Mutating a minibinder against a DnaD domain-containing protein

The target is a DnaD domain-containing protein from Bacteroidota.

Target sequence: MELFPPLSGFYQAIADDARIGSTHISIYMALLQQWNINGGKNPVEIERILIMKAAKINARHTYNKCINELHEFGYILYEPAPNGSINSRIFLNKCEM

Starting binder: MSPAEEAREDRYRKRYALNTAQIIKQAADEGDYDTAESALRIGRSFKDPRLQRVLEEYLRELF

Co-folded model of the target and the binder:
Amino acid sequence: MELFPPLSGFYQAIADDARIGSTHISIYMALLQQWNINGGKNPVEIERILIMKAAKINARHTYNKCINELHEFGYILYEPAPNGSINSRIFLNKCEM
Amino acid sequence: MSPAEEAREDRYRKRYALNTAQIIKQAADEGDYDTAESALRIGRSFKDPRLQRVLEEYLRELF
């Protein structure tokens, strides 16, 4: 029985990825919490300030860098808010392979 | 680019493409075609042509 498949997949995938640091992990955990609150459904609407608070990140540029890297490296799909009036969306899935 | 760096980039491309394709398939299987279309658009916006090729290959296998 897998209790949290996205968590298991993420942990396995980052094991040999030196580009992923503690900040990326903290953001991913905060996103996983929101995904779980959303009933395990994609997409998940997120609010930057709330994710930063949950991930213990004080600097906006650090958050932006790391969440975009999670997207670029294939750990999440990230759709930033187009005009700032709509929350950003993220998609989580198993990080297989 | 060194062979080690190329192998790492290939792993990232495959992971991203597979995750994207599975998200699209799951949404489509649930009848949520708006979500499937959004995920497809995001996956196709990546500039790396190698990523695009791998994404299309996975989509072909799943659909």
């Amino acid at each position: 029985m897998e209790l949290f498949p996205p968590l298991s997949g993420f942990y396995q995938a980052i094991a040999d990825d030196a580009r992923i640091g503690s900040t990326h992990i903290s953001i991913y955990m905060a996103l996983l919490q929101q995904w779980n609150i959303n009933g395990g459904k994609n997409p998940v609407e997120i609010e930057r300030i709330l994710i930063m608070k949950a991930a213990k990140i004080n600097a906006r540029h650090t958050y932006n860098k790391c969440i975009n890297e999670l997207h670029e490296f294939g750990y999440i799909l990230y759709e930033p808010a187009p005009n700032g009036s709509i929350n950003s969306r993220i998609f989580l899935n198993k990080c297989e392979m | 680019m060194s062979p080690a760096e190329e192998a790492r980039e290939d792993r990232y491309r495959k992971r991203y493409a597979l995750n994207t394709a599975q998200i699209i398939k799951q949404a489509a299987d649930e009848g949520d075609y708006d979500t499937a279309e959004s995920a497809l658009r995001i996956g196709r916006s990546f500039k790396d042509p190698r990523l695009q090729r791998v994404l299309e290959e996975y989509l072909r296998e799943l659909f």

All structures here are predicted, and effects on binding are judged from their computed scores rather than measured.

Step 1 is Asn19Leu, in the binder's first helix, and predicted binding is weaker. Asn19 lightly brushes target Gly74, Tyr75 and Asn93 to Cys95, while the leucine variant cannot be placed reliably. A polar amide may suit this spot better than a hydrocarbon. The starting design remains the baseline, the best design so far.

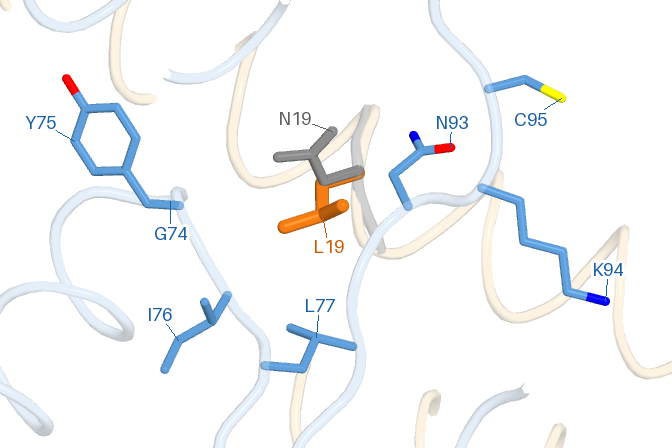
Asn19Leu near target Gly74, Tyr75 and Asn93, with the old side chain gray, the new one orange and target residues blue. In every panel, a dashed line is a polar contact in that particular model; the discussion ignores those that don't recur across predictions.

Step 2, Ile23Phe, scores far below the baseline. From helix 1, Ile23 rests against target Leu77, Phe91 and Asn93; with phenylalanine, the binding mode becomes uncertain. Both residues are hydrophobic, so the likely problem is the ring's size and shape.

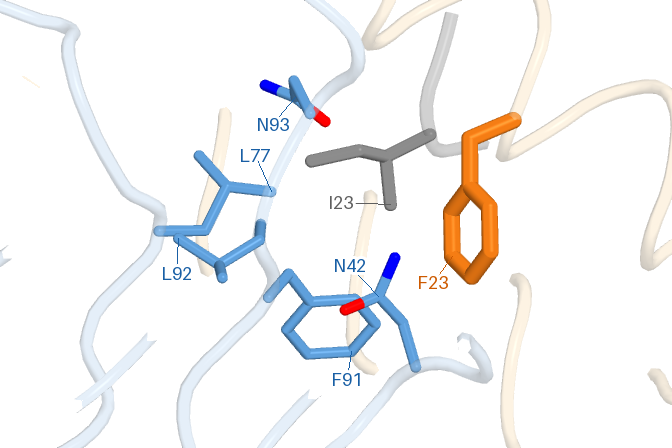
Ile23Phe with target Leu77, Phe91 and Asn93.

Step 3, Ile42Val in helix 2, is superior by the score and becomes the baseline. Valine, one carbon smaller, keeps the contacts with target Leu77 and Glu79 but no longer reaches Phe91. Elsewhere, binder Asn19 settles against target Gly74, and binder Tyr12 loses its packing with target Asp17. The smaller side chain may let the helices seat more comfortably.

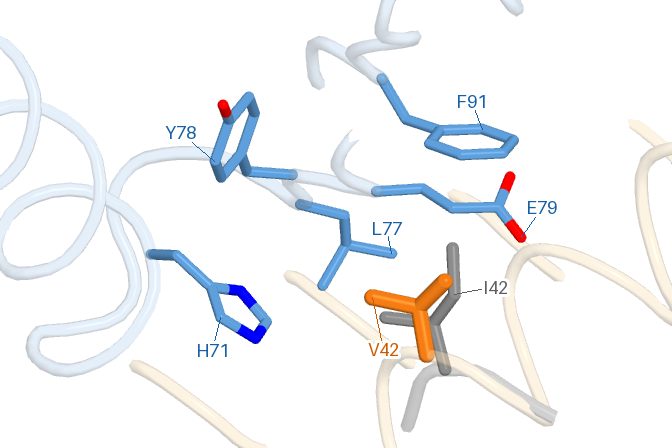
Ile42Val beside target Leu77, Glu79 and Phe91.

Step 4, Tyr16Phe + Ser45Asn, brings a predicted loss. Without its hydroxyl, the ring at binder position 16 stays on target Gly74 but trades His71 for Leu77. In helix 2, Ser45 grazes target His71, whereas asparagine finds no lasting partner. The Asn19 and Tyr12 changes of step 3 also reverse. Neither mutation can be blamed alone.

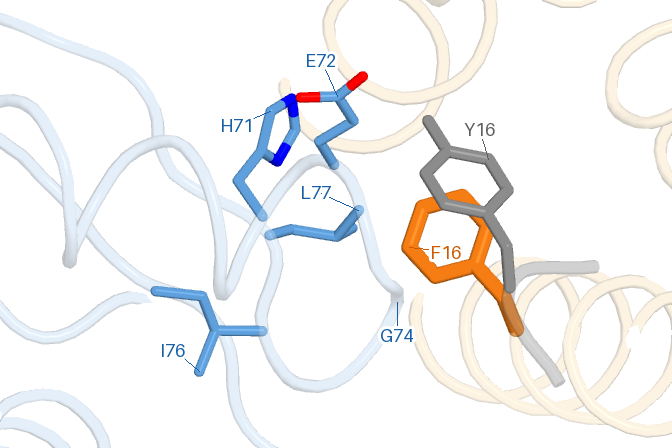
Tyr16Phe with target His71, Gly74 and Leu77.

Step 5 introduces Gln22Arg in helix 1, and predicted binding is much weaker. Glutamine hydrogen-bonds to target Asn93, while the mutant yields no dependable complex. Arginine is longer and its side chain cannot accept a hydrogen bond, so it may be a poor substitute for the amide.

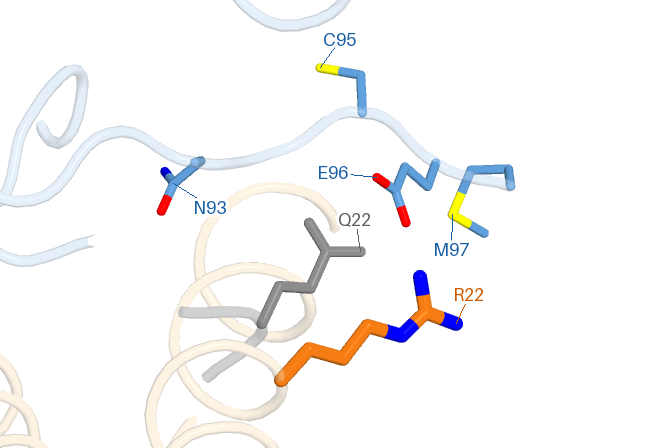
Gln22Arg near target Asn93, Cys95 and Glu96.

Step 6, Gln26Trp + Tyr58Phe, scores above the baseline, and both mutations are carried forward. In helix 1, Gln26 hydrogen-bonds to target Asn93 and the Lys94 backbone. Tryptophan gives up those bonds, stays against Lys94 and reaches target Trp35. Binder Arg15 also gains a hydrogen bond to target Tyr75. Position 58, in helix 3, has no consistent target contact with either residue. The broad indole ring is thus a plausible source of the gain, although it is not tested alone.

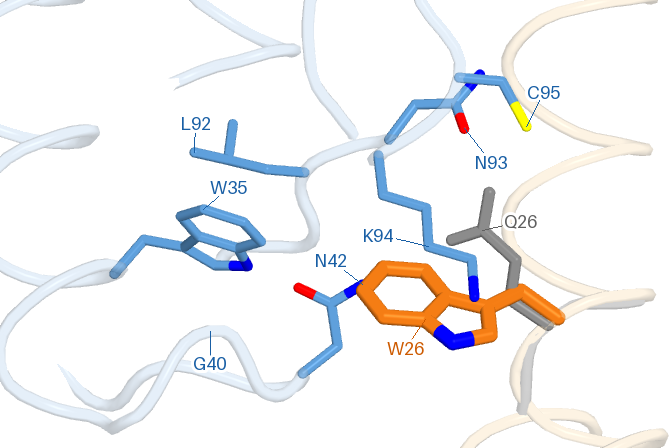
Gln26Trp with target Trp35, Asn93 and Lys94.

Step 7, Ala39Val + Gly43Ala, is far inferior by the score. In helix 2, Ala39 lies against target Phe91 and Gly43 just reaches target Leu77. With both enlarged, the prediction no longer settles on a placement. This face of the helix probably sits too close to the target for extra bulk at one or both positions.

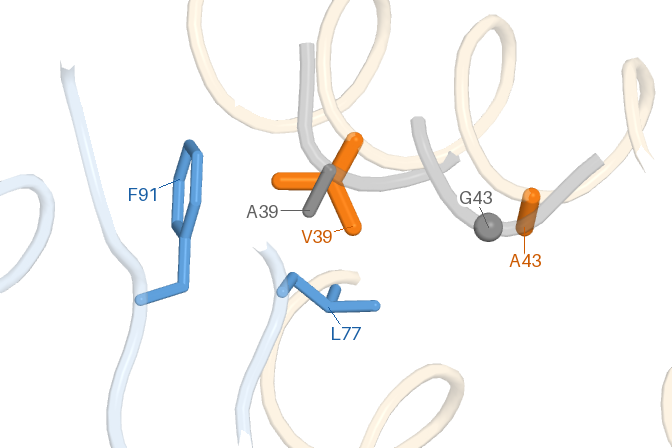
Ala39Val + Gly43Ala facing target Leu77 and Phe91.

Step 8 combines Glu30Arg + Arg41Ala, for a large predicted loss. Binder Glu30 only skims target Lys94, while binder Arg41 forms a salt bridge with target Glu79, despite lying near target Arg89. The mutant's position is uncertain. Removing the bridge could hurt, as could bringing a positive charge toward Lys94.

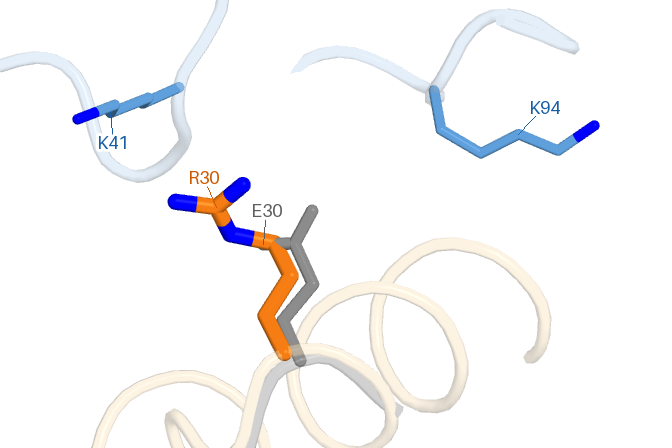
Glu30Arg near target Lys41 and Lys94.

In step 9, Arg15Glu + Asp32Glu, predicted binding is much weaker. Binder Arg15 forms salt bridges with target Asp16 and Asp17 and hydrogen-bonds to Tyr75, although target Arg19 is close. Asp32, in a binder loop, has only marginal contact with target Asn42. No trustworthy arrangement emerges for the mutant, but glutamate at position 15 would be expected to repel the two target aspartates.

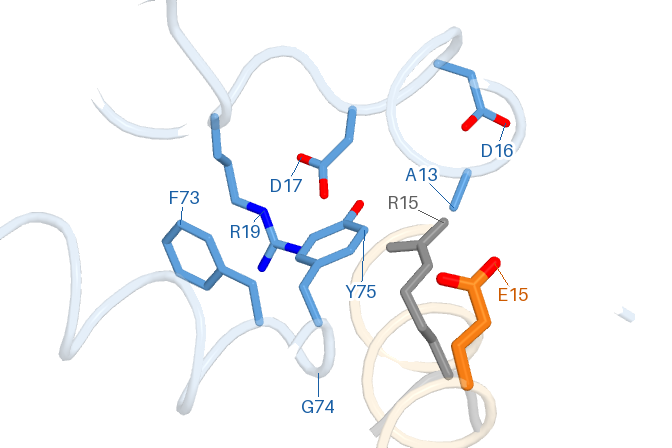
Arg15Glu, laid onto the earlier design's pose, with target Asp16, Asp17, Arg19 and Tyr75.

Step 10 tests Asp32Glu alone, and it scores below the baseline. The faint contact with target Asn42 disappears, as does the hydrogen bond from binder Arg15 to target Tyr75. The loss is smaller than in step 9, which suggests that reversing the charge at position 15 carries its own cost.

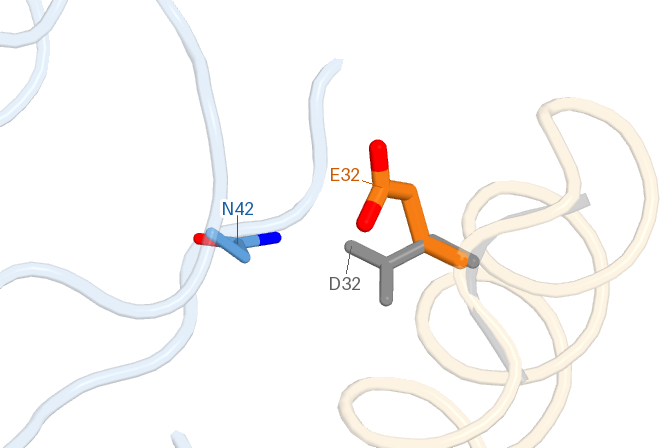
Asp32Glu beside target Asn42.

Step 11 repeats Gln22Arg on the current baseline, and the result is far inferior by the score. This time the complex can be interpreted: arginine hydrogen-bonds to the backbone of target Glu96 in place of glutamine's bond to Asn93, and binder Asn19 loses its packing against target Gly74. The replacement hydrogen bond apparently does not make up for what is lost.

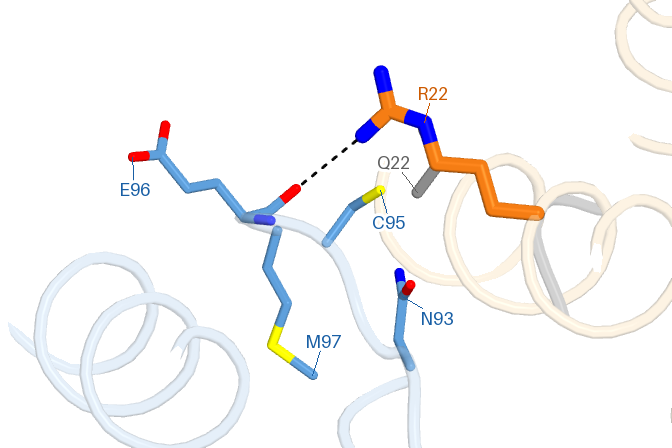
Gln22Arg with target Asn93, Glu96 and Met97.

Step 12, Tyr16Arg + Leu51Ala, gives a large predicted gain and becomes the baseline. Binder Tyr16 lies against target His71, Glu72 and Gly74. Arginine instead forms a salt bridge with Glu72, hydrogen-bonds to its backbone and runs along Phe73 and Gly74. Position 51, in helix 3, holds no stable target contact before or after.

New hydrogen bonds also join binder Tyr12 to the target Asp16 backbone, binder Ser45 to target His71, and the binder Lys47 backbone to target Glu72, while binder Arg15 and Asn19 lose some packing. Pairing a flexible cation with Glu72 is a likely explanation, but an indirect contribution from Leu51Ala cannot be excluded.

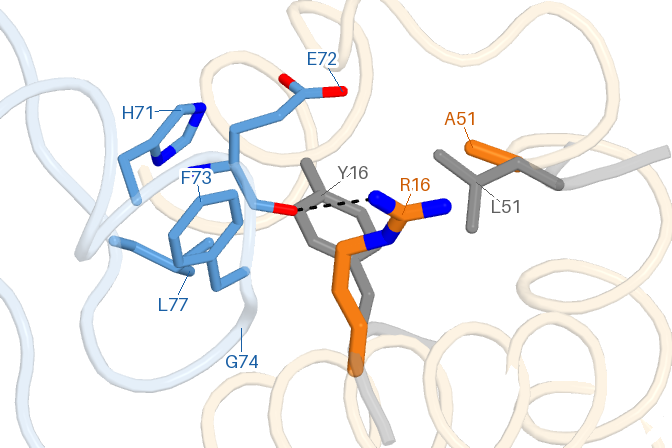
Tyr16Arg + Leu51Ala, with target His71, Glu72, Phe73 and Gly74.

Step 13, Val42Leu + Lys47Tyr, scores far below the baseline. Leucine adds target Phe91 to valine's contacts, recalling the isoleucine that is also less favored here. In the binder loop, tyrosine loses the packing and backbone hydrogen bond that Lys47 makes with target Glu72. The bonds from binder Ser45 to His71 and from the binder Asp48 backbone to Glu72 vanish too. Either mutation might displace this stretch.

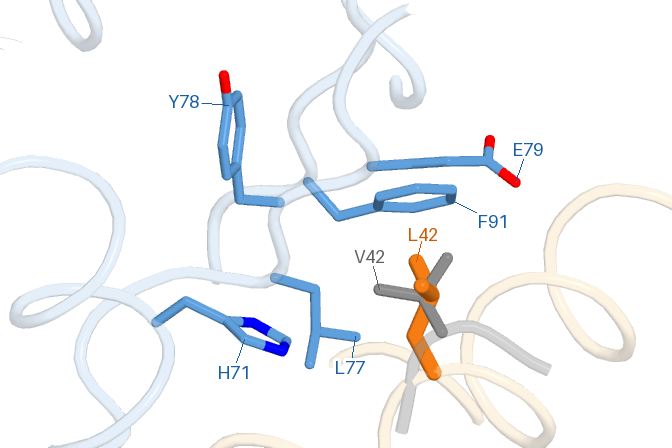
Val42Leu beside target Leu77, Glu79 and Phe91.

With step 14, Ile23His + Lys47Arg, predicted binding is much weaker. Binder Ile23 nestles among target Leu77, Phe91, Leu92 and Asn93, and binder Lys47 engages target Glu72; the mutant has no reliable docking geometry. Polar histidine probably suits the largely hydrophobic patch poorly, echoing the trouble with a ring in step 2, though Lys47Arg may contribute.

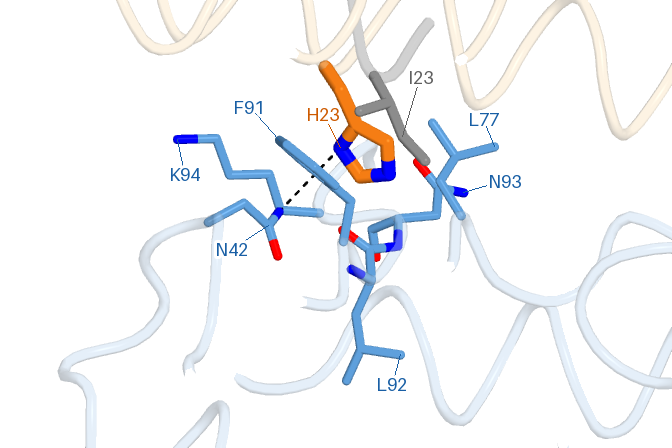
Ile23His with target Leu77, Phe91, Leu92 and Asn93.

Step 15, Glu30Asp + Ala39Leu, produces a large predicted loss. It shortens a residue at the fringe of target Lys94 and enlarges one against target Phe91, leaving the complex poorly defined. Crowding at position 39 would explain both this and step 7, but neither isolates it.

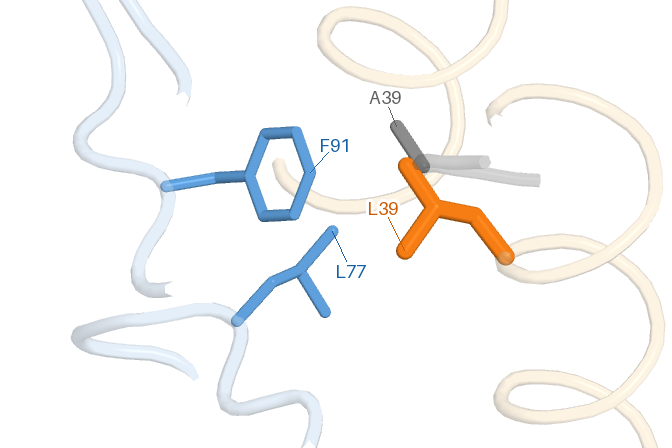
Ala39Leu facing target Leu77 and Phe91.

Step 16, Thr20Leu in helix 1, is far inferior by the score. Both residues touch target Leu77, so the differences lie elsewhere. Binder Tyr12 loses its bond to the target Asp16 backbone, and binder Arg15 loses its hydrogen bond and packing with target Ala13. Binder Arg15 and Arg16 gain packing against target Tyr75 and Glu72, respectively. The larger leucine may nudge the helix out of its preferred position.

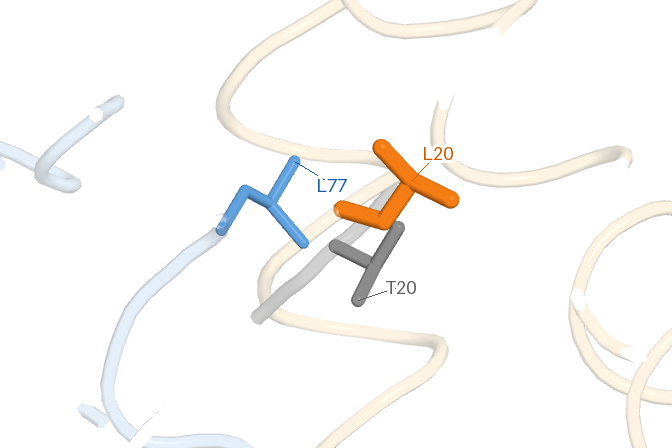
Thr20Leu beside target Leu77.

The best design is that of step 12, carrying Tyr16Arg + Gln26Trp + Ile42Val + Leu51Ala + Tyr58Phe. It scores far above the start, and its interface is predicted with confidence.

Final binder: MSPAEEAREDRYRKRRALNTAQIIKWAADEGDYDTAESALRVGRSFKDPRAQRVLEEFLRELF

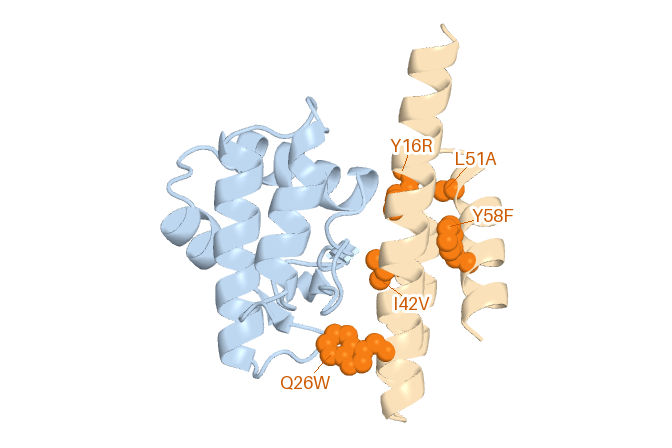
The whole final complex, with the target pale blue, the binder pale orange and side chains that differ from the start as orange spheres.

The predictions favor a binder whose first helix meets the target's acids with positive charge: Arg11 and Arg15 at target Asp16, Arg15 also at Asp17, and Arg16 at Glu72. Further along, they favor the amides Asn19 and Gln22 for hydrogen bonds to target Asn93, and accommodate a broad Trp26 against target Trp35 and Lys94. Around target Leu77 and Phe91, the preferred binder residues are compact: Thr20, Ile23, Ala39 and Val42. Binder Ser45 and the backbone of Lys47 and Asp48 complete the interface with hydrogen bonds to target His71 and Glu72.

The predictions argue against extra bulk at the Leu77 and Phe91 patch and, on the binder, against leucine at 19, arginine at 22 and glutamate at 15 or 32. More tentatively, since the evidence comes from paired mutations, they favor keeping binder Glu30, Arg41 and Lys47.